# Mutating a nanobody against an Actinomycetes transcriptional regulator

The target is a transcriptional regulator from Actinomycetes, possibly one domain of it: MDATRISELLFGRACRLPIALWILGSQKDRFYQSEPPESLAARTAIRQELERLAEVGLVYKETPDHENRVYYVRTTSPLWEVIRVAAEVIEQLDR

The starting nanobody, numbered sequentially like the target: QVQLVESGGGLVQPGGSLRLSCAASGITFRISSAGWYRQAPGKQRELVARSYILGIIEYADSVKGRFTISRDNDKSTVYLQMNSLKPEDTAVYYCNIVAMPSGGGGTDSSWGQGTQVTVSS

Predicted starting complex, target first:
């Protein structure tokens, strides 16, 4: 069972776990809204999911005054532990 | 203490192939994100490919269809199979591993020392 299907069944959104794991596993904490690959989800779904992750405090949105581009920054919210533990448990189940 | 050992670089002709390896120790590799980056002289380091946990994979547009990232969790190793190599692929290739720290801390990543790939006619 792939990450998209598990995300849909466990969290109610097919793109939630793939996008969250992409953020958590990224080499850097900050990324443009356009940066998550389309292999994770459609552009509109990615944008909507980033807004939801911001609402719960997993990321925050930045729009610098000198740019027309939107950034997101991964926070230190303890809710990231939910994502980390989910990924760890799912990895063990797929042995 | 994370240790990364890169290997597999070298000199090849255009159209040739190379396979890069990065063996990791001192981390729980199975739940780590692992990727390859490259830097040509005078250019910024750029993502080539990254393997996230749960089978999520990302490629740079310039290498899609030619390069394949893979991992062997039992050997704590990430690989980059590079086919149809072009002179533009000439760079130092770096392995990067992101450990998943508990508690939502900042990015905790480690870099290899790099391996030279030269594609020359």
């Amino acid at each position: 069972m792939d990450a998209t299907r598990i995300s849909e069944l466990l969290f109610g959104r097919a793109c939630r776990l793939p996008i969250a794991l992409w953020i958590l596993g990224s080499q850097k904490d900050r990324f443009y809204q356009s940066e998550p690959p389309e292999s994770l989800a459609a552009r509109t779904a990615i944008r909507q999911e980033l807004e939801r992750l911001a609402e719960v405090g997993l990321v925050y949105k930045e729009t610098p005054d000198h740019e027309n581009r939107v950034y997101y920054v991964r926070t230190t919210s303890p809710l990231w532990e939910v994502i980390r533990v989910a990924a760890e448990v799912i990895e063990q189940l797929d042995r | 203490q994370v240790q990364l050992v890169e290997s597999g670089g070298g000199l090849v002709q255009p159209g040739g192939s190379l396979r890069l390896s990065c063996a990791a120790s001192g981390i729980t590799f199975r739940i780590s994100s692992a990727g390859w980056y490259r830097q040509a002289p005078g250019k910024q380091r750029e993502l080539v490919a990254r393997s996230y946990i749960l089978g999520i994979i990302e490629y740079a547009d310039s290498v899609k269809g030619r390069f394949t990232i893979s991992r062997d969790n039992d050997k704590s190793t990430v690989y980059l199979q590079m086919n149809s190599l072009k002179p533009e692929d000439t760079a130092v290739y770096y392995c990067n591993i992101v450990a998943m720290p508990s508690g939502g801390g900042g990015t905790d990543s480690s870099w290899g020392q790099g391996t030279q790939v030269t594609v020359s006619s």

All structures and binding effects here are computed predictions, not measurements.

## L54N and I56W

True or false: relative to the starting design, L54N with I56W is predicted to favor binding. False; it strongly disfavors binding.

In CDR2, L54 rests against target A3, L21, I90 and E91, and I56 against target P18 and L21. The mutant cannot be placed reliably. A polar amide and a bulky indole may fit this largely hydrophobic surface poorly. The starting design remains the incumbent.

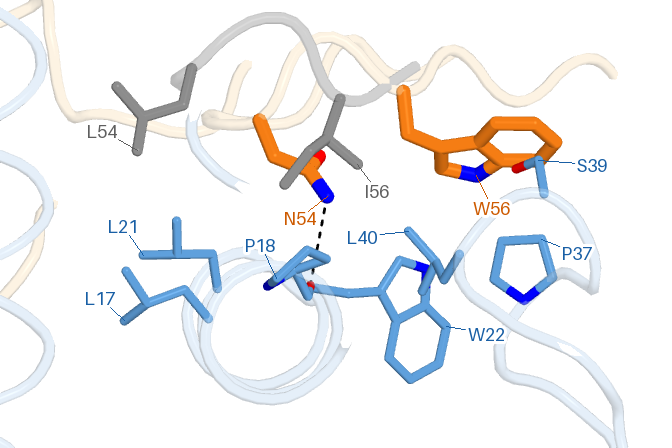
L54N and I56W near target P18, L21 and W22, with old side chains gray, new ones orange and target residues blue. Dashes in these pictures mark polar contacts in a single prediction; the discussion ignores those that don't recur across predictions.

## I53L and G104S

Is the I53L, G104S design a predicted gain, loss or neutral for binding? A gain.

Position 53 in CDR2 keeps target A87 but releases L21, while S104 in CDR3 only grazes the target. Nearby, binder L54 adds a backbone hydrogen bond to target E91, and binder E58 settles against target W22. CDR2 may be better seated, though neither mutation is isolated. Both carry forward.

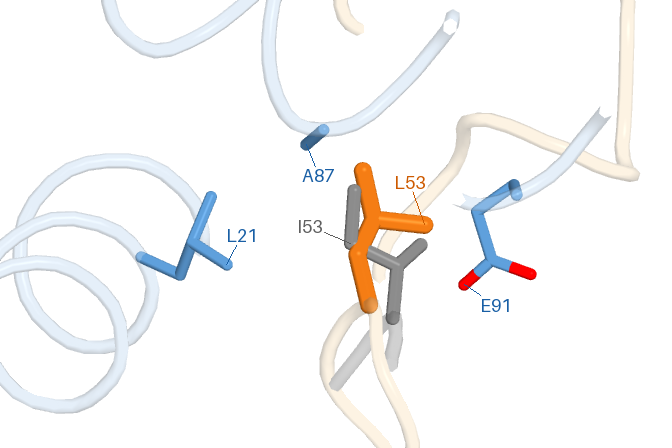
I53L with target L21, A87 and E91.

## R30K, R50G, L54M and N96A

Is this design expected to keep, gain or lose binding? It is likely to lose a great deal.

Glycine at CDR2 position 50 gives up arginine's hydrogen bond to the target G25 backbone, a plausible cost. M54 retains most of leucine's contacts, A96 in CDR3 still meets target Q27, and K30 in CDR1 merely brushes target E91. The incumbent stays.

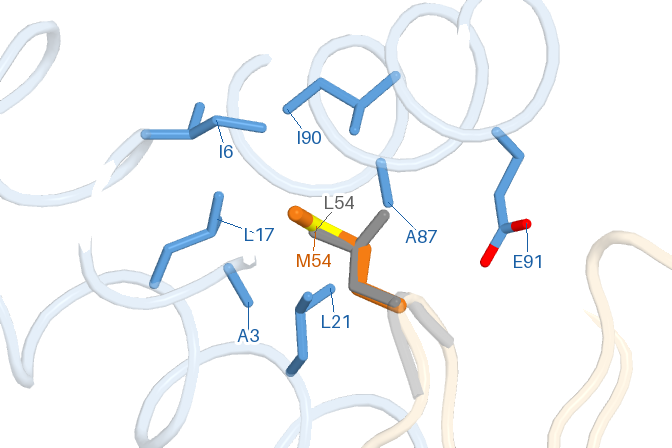
L54M among target A3, L17, L21, A87 and I90.

## L54F, I57T, E58F and N96R

Would these mutations make predicted binding worse or better? Much worse.

No dependable complex emerges. F58 cannot reproduce glutamate's hydrogen bond to target W22, and F54 and R96 may crowd their sites. Binder position 57 hardly engages the target to begin with. Nothing carries forward.

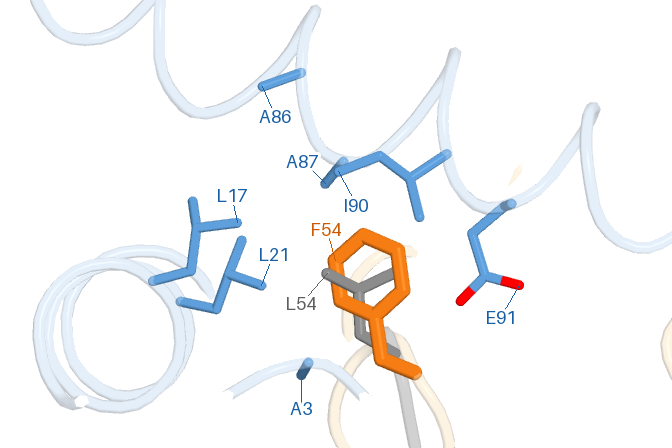
L54F near target L21, A87 and I90, with the variant laid onto the earlier pose.

## Y52W, L54W, G103Y and S109T

True or false: these mutations are predicted to improve on the incumbent. False; the loss is large.

The pose is again uncertain. Binder Y52 in CDR2 hydrogen-bonds to target W22, and the binder G103 backbone to target E81. Larger rings at 52, 54 and 103 may obstruct such close approaches, whereas binder S109 is peripheral. The incumbent stands.

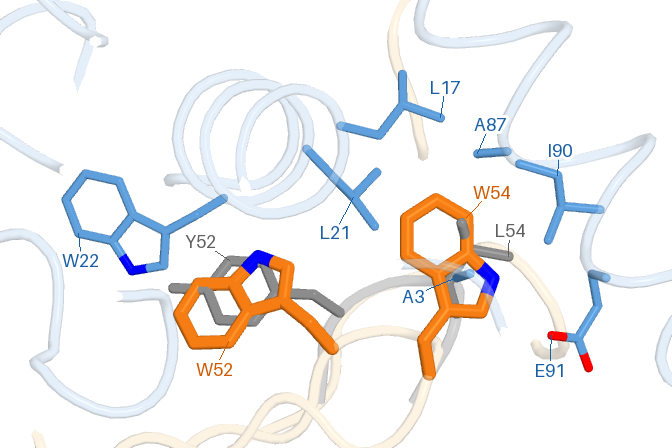
L54W and Y52W near target L21, W22 and I90.

## S33T and Y52Q

How would you label this pair's predicted effect: gain, loss or neutral? A large loss.

T33 in CDR1 still touches target G25 but loses serine's hydrogen bond to its backbone, and binder R50 loses its bond there too. Q52 trades tyrosine's contacts with target W22 and G25 for a bond to the L21 backbone. New bonds to target Q27 apparently cannot compensate. Both mutations are dropped.

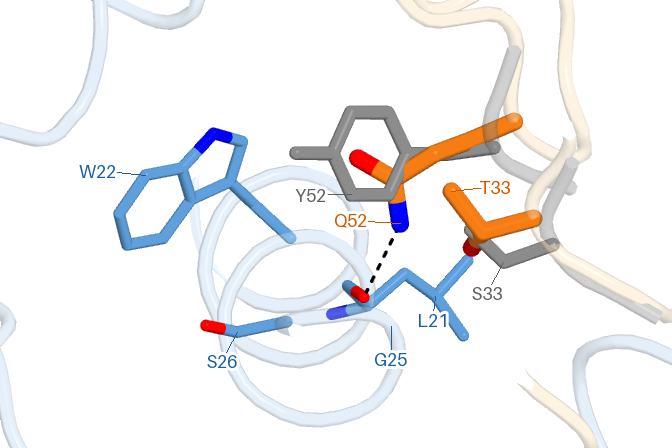
Y52Q and S33T beside target L21, W22 and G25.

## L54H and N96Y

Should we expect this design to keep, gain or lose binding? To lose it, by a wide margin.

The model finds no convincing placement. Histidine brings a polar ring to leucine's hydrophobic site, and tyrosine may be too large beside target Q27. Either could be responsible, and neither is kept.

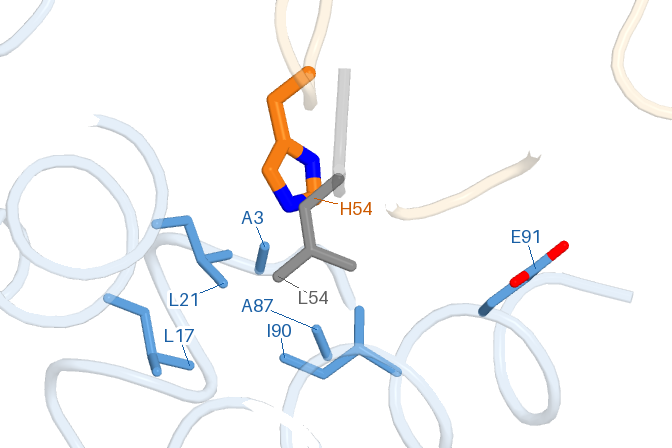
L54H near target L21, A87 and I90.

## P101E, S102D, G103A and G105R

Hypothetically, would these CDR3 mutations make modelled binding worse or better? Better.

A103 keeps glycine's backbone bond to target E81, adds one to R74, and nestles among L24, W80, E81 and R84. Binder M100 gains a backbone bond to target R84. E101 and R105 make little contact, and D102 sits near the like-charged target E81. A methyl group filling a small hollow is a plausible, though unisolated, explanation. This design becomes the incumbent.

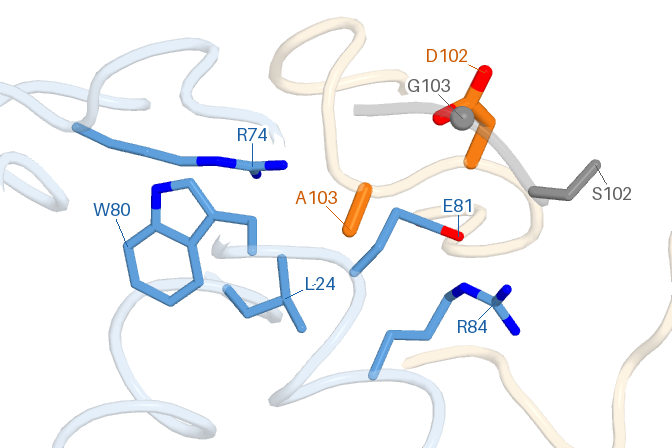
G103A and S102D near target L24, W80, E81 and R84, with the old binder laid onto the new pose.

## I31L, E58T, D102L and G106Y

True or false: this set is predicted to favor binding. False; it falls far behind.

L31 in CDR1 keeps target E88, but the shorter T58 loses the hydrogen bond to target W22. Binder M100 and A103 lose their backbone bonds to target R84 and E81, respectively. These losses seem to outweigh removing D102's charge and bonding the Y106 backbone to target R74. The incumbent holds.

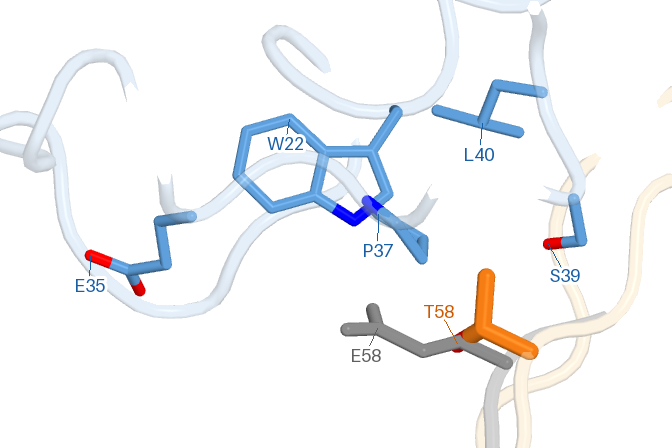
E58T near target W22 and P37.

## S33N, I56M, V98H and T107N

Is the computed effect on binding a gain, a loss or neutral? A large loss.

N33 forfeits the hydrogen bond to target G25, although H98 in CDR3 makes one. N107 disengages from target Q27 and R74. M56 additionally reaches target L40, yet binder Y52 and L53 each lose some packing. The small hydroxyl side chains at 33 and 107 may fit better than amides. All are discarded.

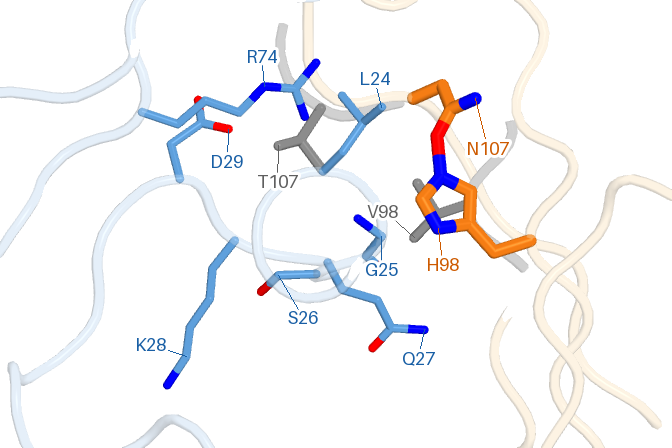
T107N and V98H near target G25, Q27 and R74.

## N96T and S104R

Is this CDR3 pair expected to keep, gain or lose binding? It is likely to lose some.

T96 adds a hydrogen bond to target Q27, and binder R50 switches there from target G25. R104 finds little to hold, while binder M100 and T107 lose their bonds to target R84 and R74. Extra bonding to Q27 seems a poor exchange. The incumbent remains.

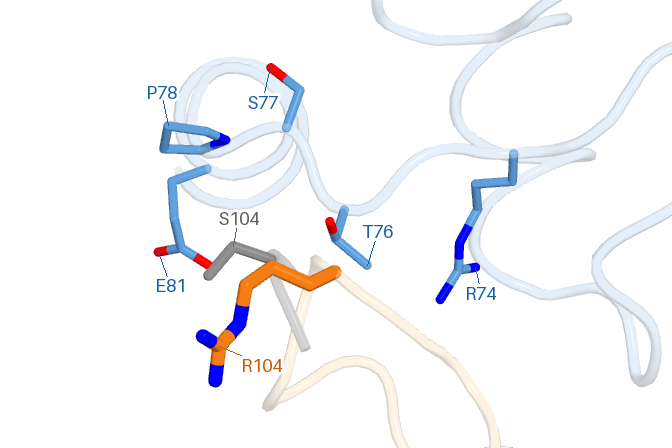
S104R beside target R74, T76 and S77.

## R50A, L54H, E58G and V98M

Would these mutations leave predicted binding worse or better? Far worse.

No trustworthy pose results. Shortening binder R50 and E58 removes the groups that bond to target G25 and W22, while histidine again replaces L54. The effect of M98 cannot be separated. None is kept.

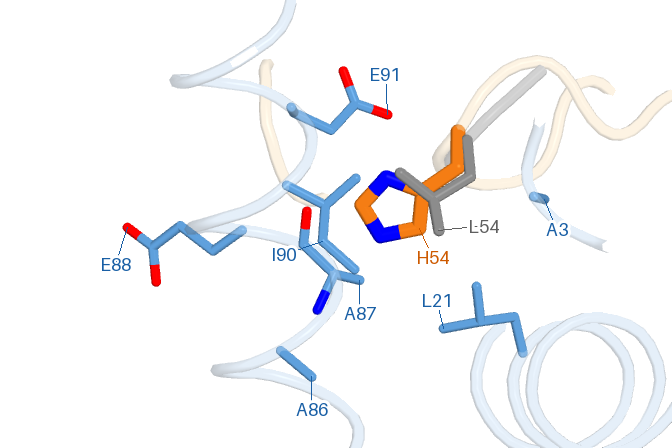
L54H near target L21, A87 and I90, with the variant laid onto the earlier pose.

## M100L and G106P

True or false: relative to the incumbent, this pair is predicted to favor binding. True.

L100 retains contact with target L24 and the backbone bond to R84, though it no longer packs against R84. P106 leans on target T76, binder R105 gains a backbone bond to target R74, and binder I31 reaches target R84. Proline may steady CDR3 in a useful shape. Both mutations join the incumbent.

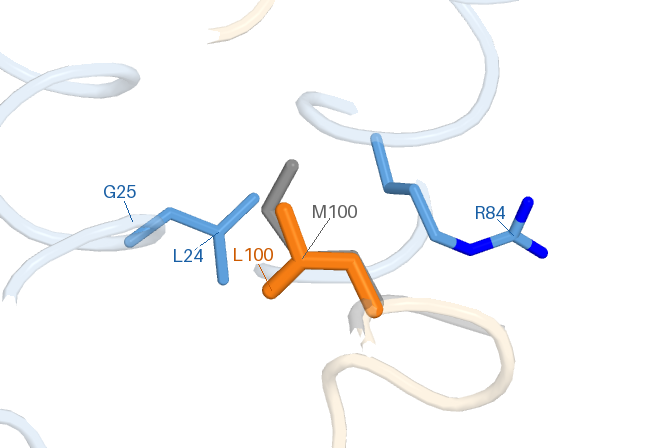
M100L with target L24, G25 and R84.

## I31T, A99S, D102S and P106G

Would you label this design a predicted gain, loss or neutral? A loss.

T31 keeps target E88 but not R84, and G106 largely lets go of target T76. Binder T107 loses its bond to target D29. S99 makes no lasting contact, and S102 removes the like-charge pairing without rescuing the design. Reduced packing and a looser loop may explain the result. The incumbent stays.

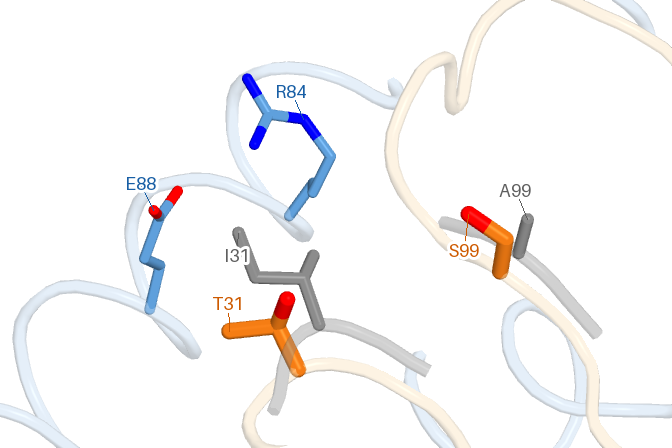
I31T and A99S with target R84 and E88.

## R30D, I56M, E101S and T107K

Is binding expected to hold, rise or fall with these mutations? It is likely to fall.

K107 forms a salt bridge with target D29 and several bonds to the target backbone, but approaches the positive target R74, which threonine hydrogen-bonds. S101 loses a backbone bond to target R84. D30 makes no stable contact, and M56 adds target W22. The attractive new contacts may not repay the disruption around the target's arginines. Nothing is retained.

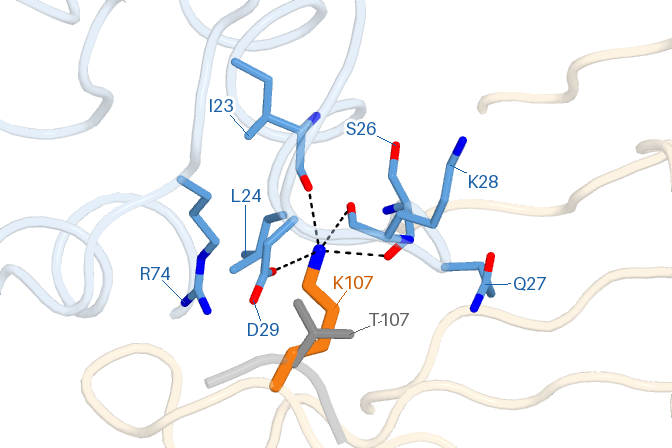
T107K among target S26, K28, D29 and R74.

## I57D, L100E, S104R and P106W

Hypothetically, would this set make modelled binding worse or better? Much worse.

E100 abandons target L24 and R84 for a salt bridge with R74. W106 moves to target Q27, K28 and D29, R104 meets target S77 and P78, and D57 stays peripheral. Binder A103 also loses target L24, and I31 loses target R84 and E88. CDR3 appears to rearrange at the expense of hydrophobic contact. The incumbent stands.

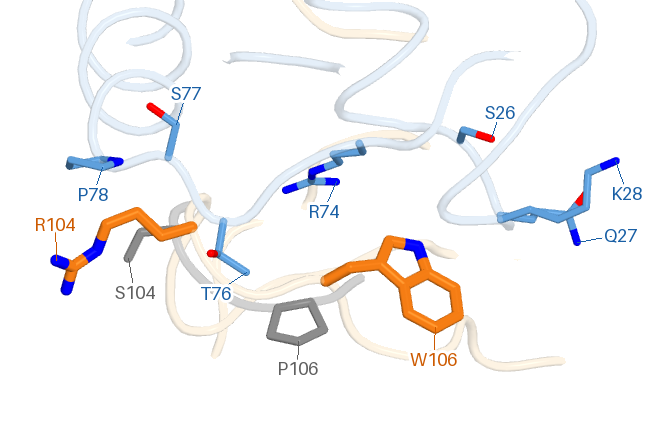
S104R and P106W near target Q27, K28, S77 and P78.

## Y52W and S104N

True or false: this pair is predicted to favor binding. False; it strongly disfavors binding.

The complex cannot be modelled with confidence. Binder S104 only skims the target, so suspicion falls on W52, which is bulkier than tyrosine and lacks its hydroxyl for bonding to target W22. Both mutations are dropped.

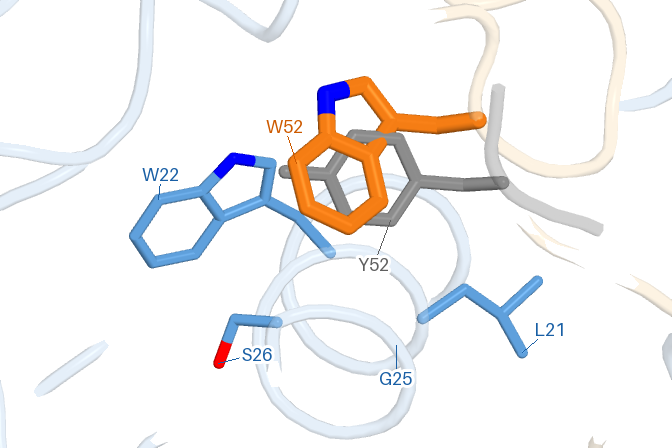
Y52W near target L21, W22 and G25.

## R30W, L53N, E101Q and D102Y

Is the predicted result a gain, a loss or neutral? A loss.

W30 removes a positive charge near target R95 and spreads over E88, E91 and Q92. However, N53 swaps packing against target L21 and A87 for a hydrogen bond to E91, Q101 loses the backbone bond to target R84, and Y102 adds little. Those sacrifices may dominate. The incumbent is unchanged.

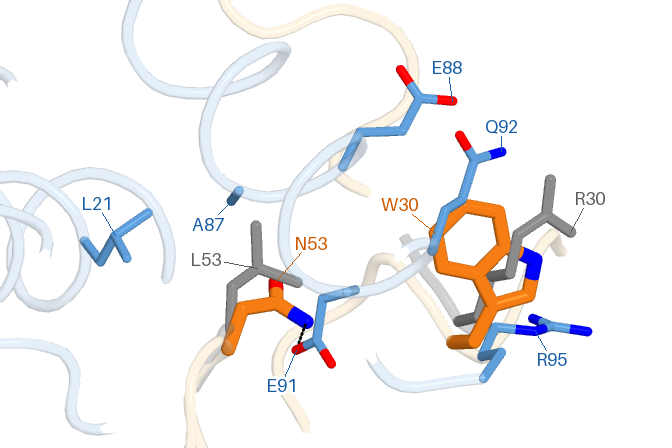
R30W and L53N near target L21, A87, E88 and E91.

## R30L, I31V, L53V and S104K

Is this design expected to keep, gain or lose binding? It is likely to lose heavily.

The smaller V31 and V53 lose target R84 and L21, respectively, and binder L100 loses its backbone bond to target R84. L30 and V53 reach target E91, and K104 meets target P78 and E81. Shorter side chains may fill the interface less well, though the contacts do not fully explain so large a drop. None carries forward.

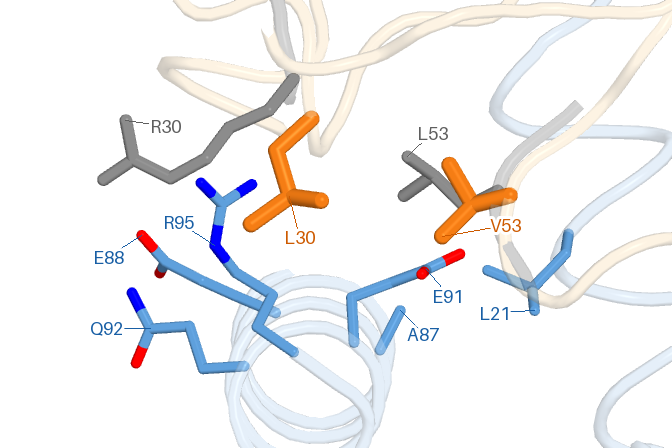
L53V and R30L near target L21, A87 and E91.

## What this target wants from a binder

The best design carries I53L, M100L, P101E, S102D, G103A, G104S, G105R and G106P, and is predicted to bind far better than the start: QVQLVESGGGLVQPGGSLRLSCAASGITFRISSAGWYRQAPGKQRELVARSYLLGIIEYADSVKGRFTISRDNDKSTVYLQMNSLKPEDTAVYYCNIVALEDASRPTDSSWGQGTQVTVSS

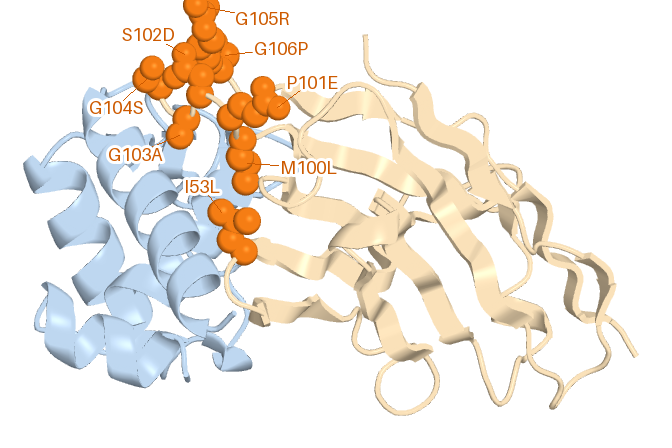
The final complex, with the target pale blue, the binder pale orange and side chains that differ from the start as orange spheres.

Because the mutations come in groups, preferences at single positions are inferences. The predictions favor aliphatic binder residues L53, L54 and I56 against the helical surface around target P18, L21, A87 and I90, with binder I31 against target R84 and E88. They also favor preserving hydrogen bonds from binder S33 and R50 to the target G25 backbone, and from Y52 and E58 to target W22.

In CDR3, the predictions favor leucine at 100 and a small alanine at 103 against target L24, proline at 106 against target T76, and threonine at 107 bonding to target D29 and R74. Backbone bonds to target R74, E81 and R84 secure the loop, while binder Y37, N96, V98 and W111 surround target Q27.

The predictions argue against rings or polar groups at binder position 54, replacing Y52, trimming R50 or E58, and long positive side chains at 104. They give no reason to trade established contacts for a new salt bridge or for relief of a like-charge pairing.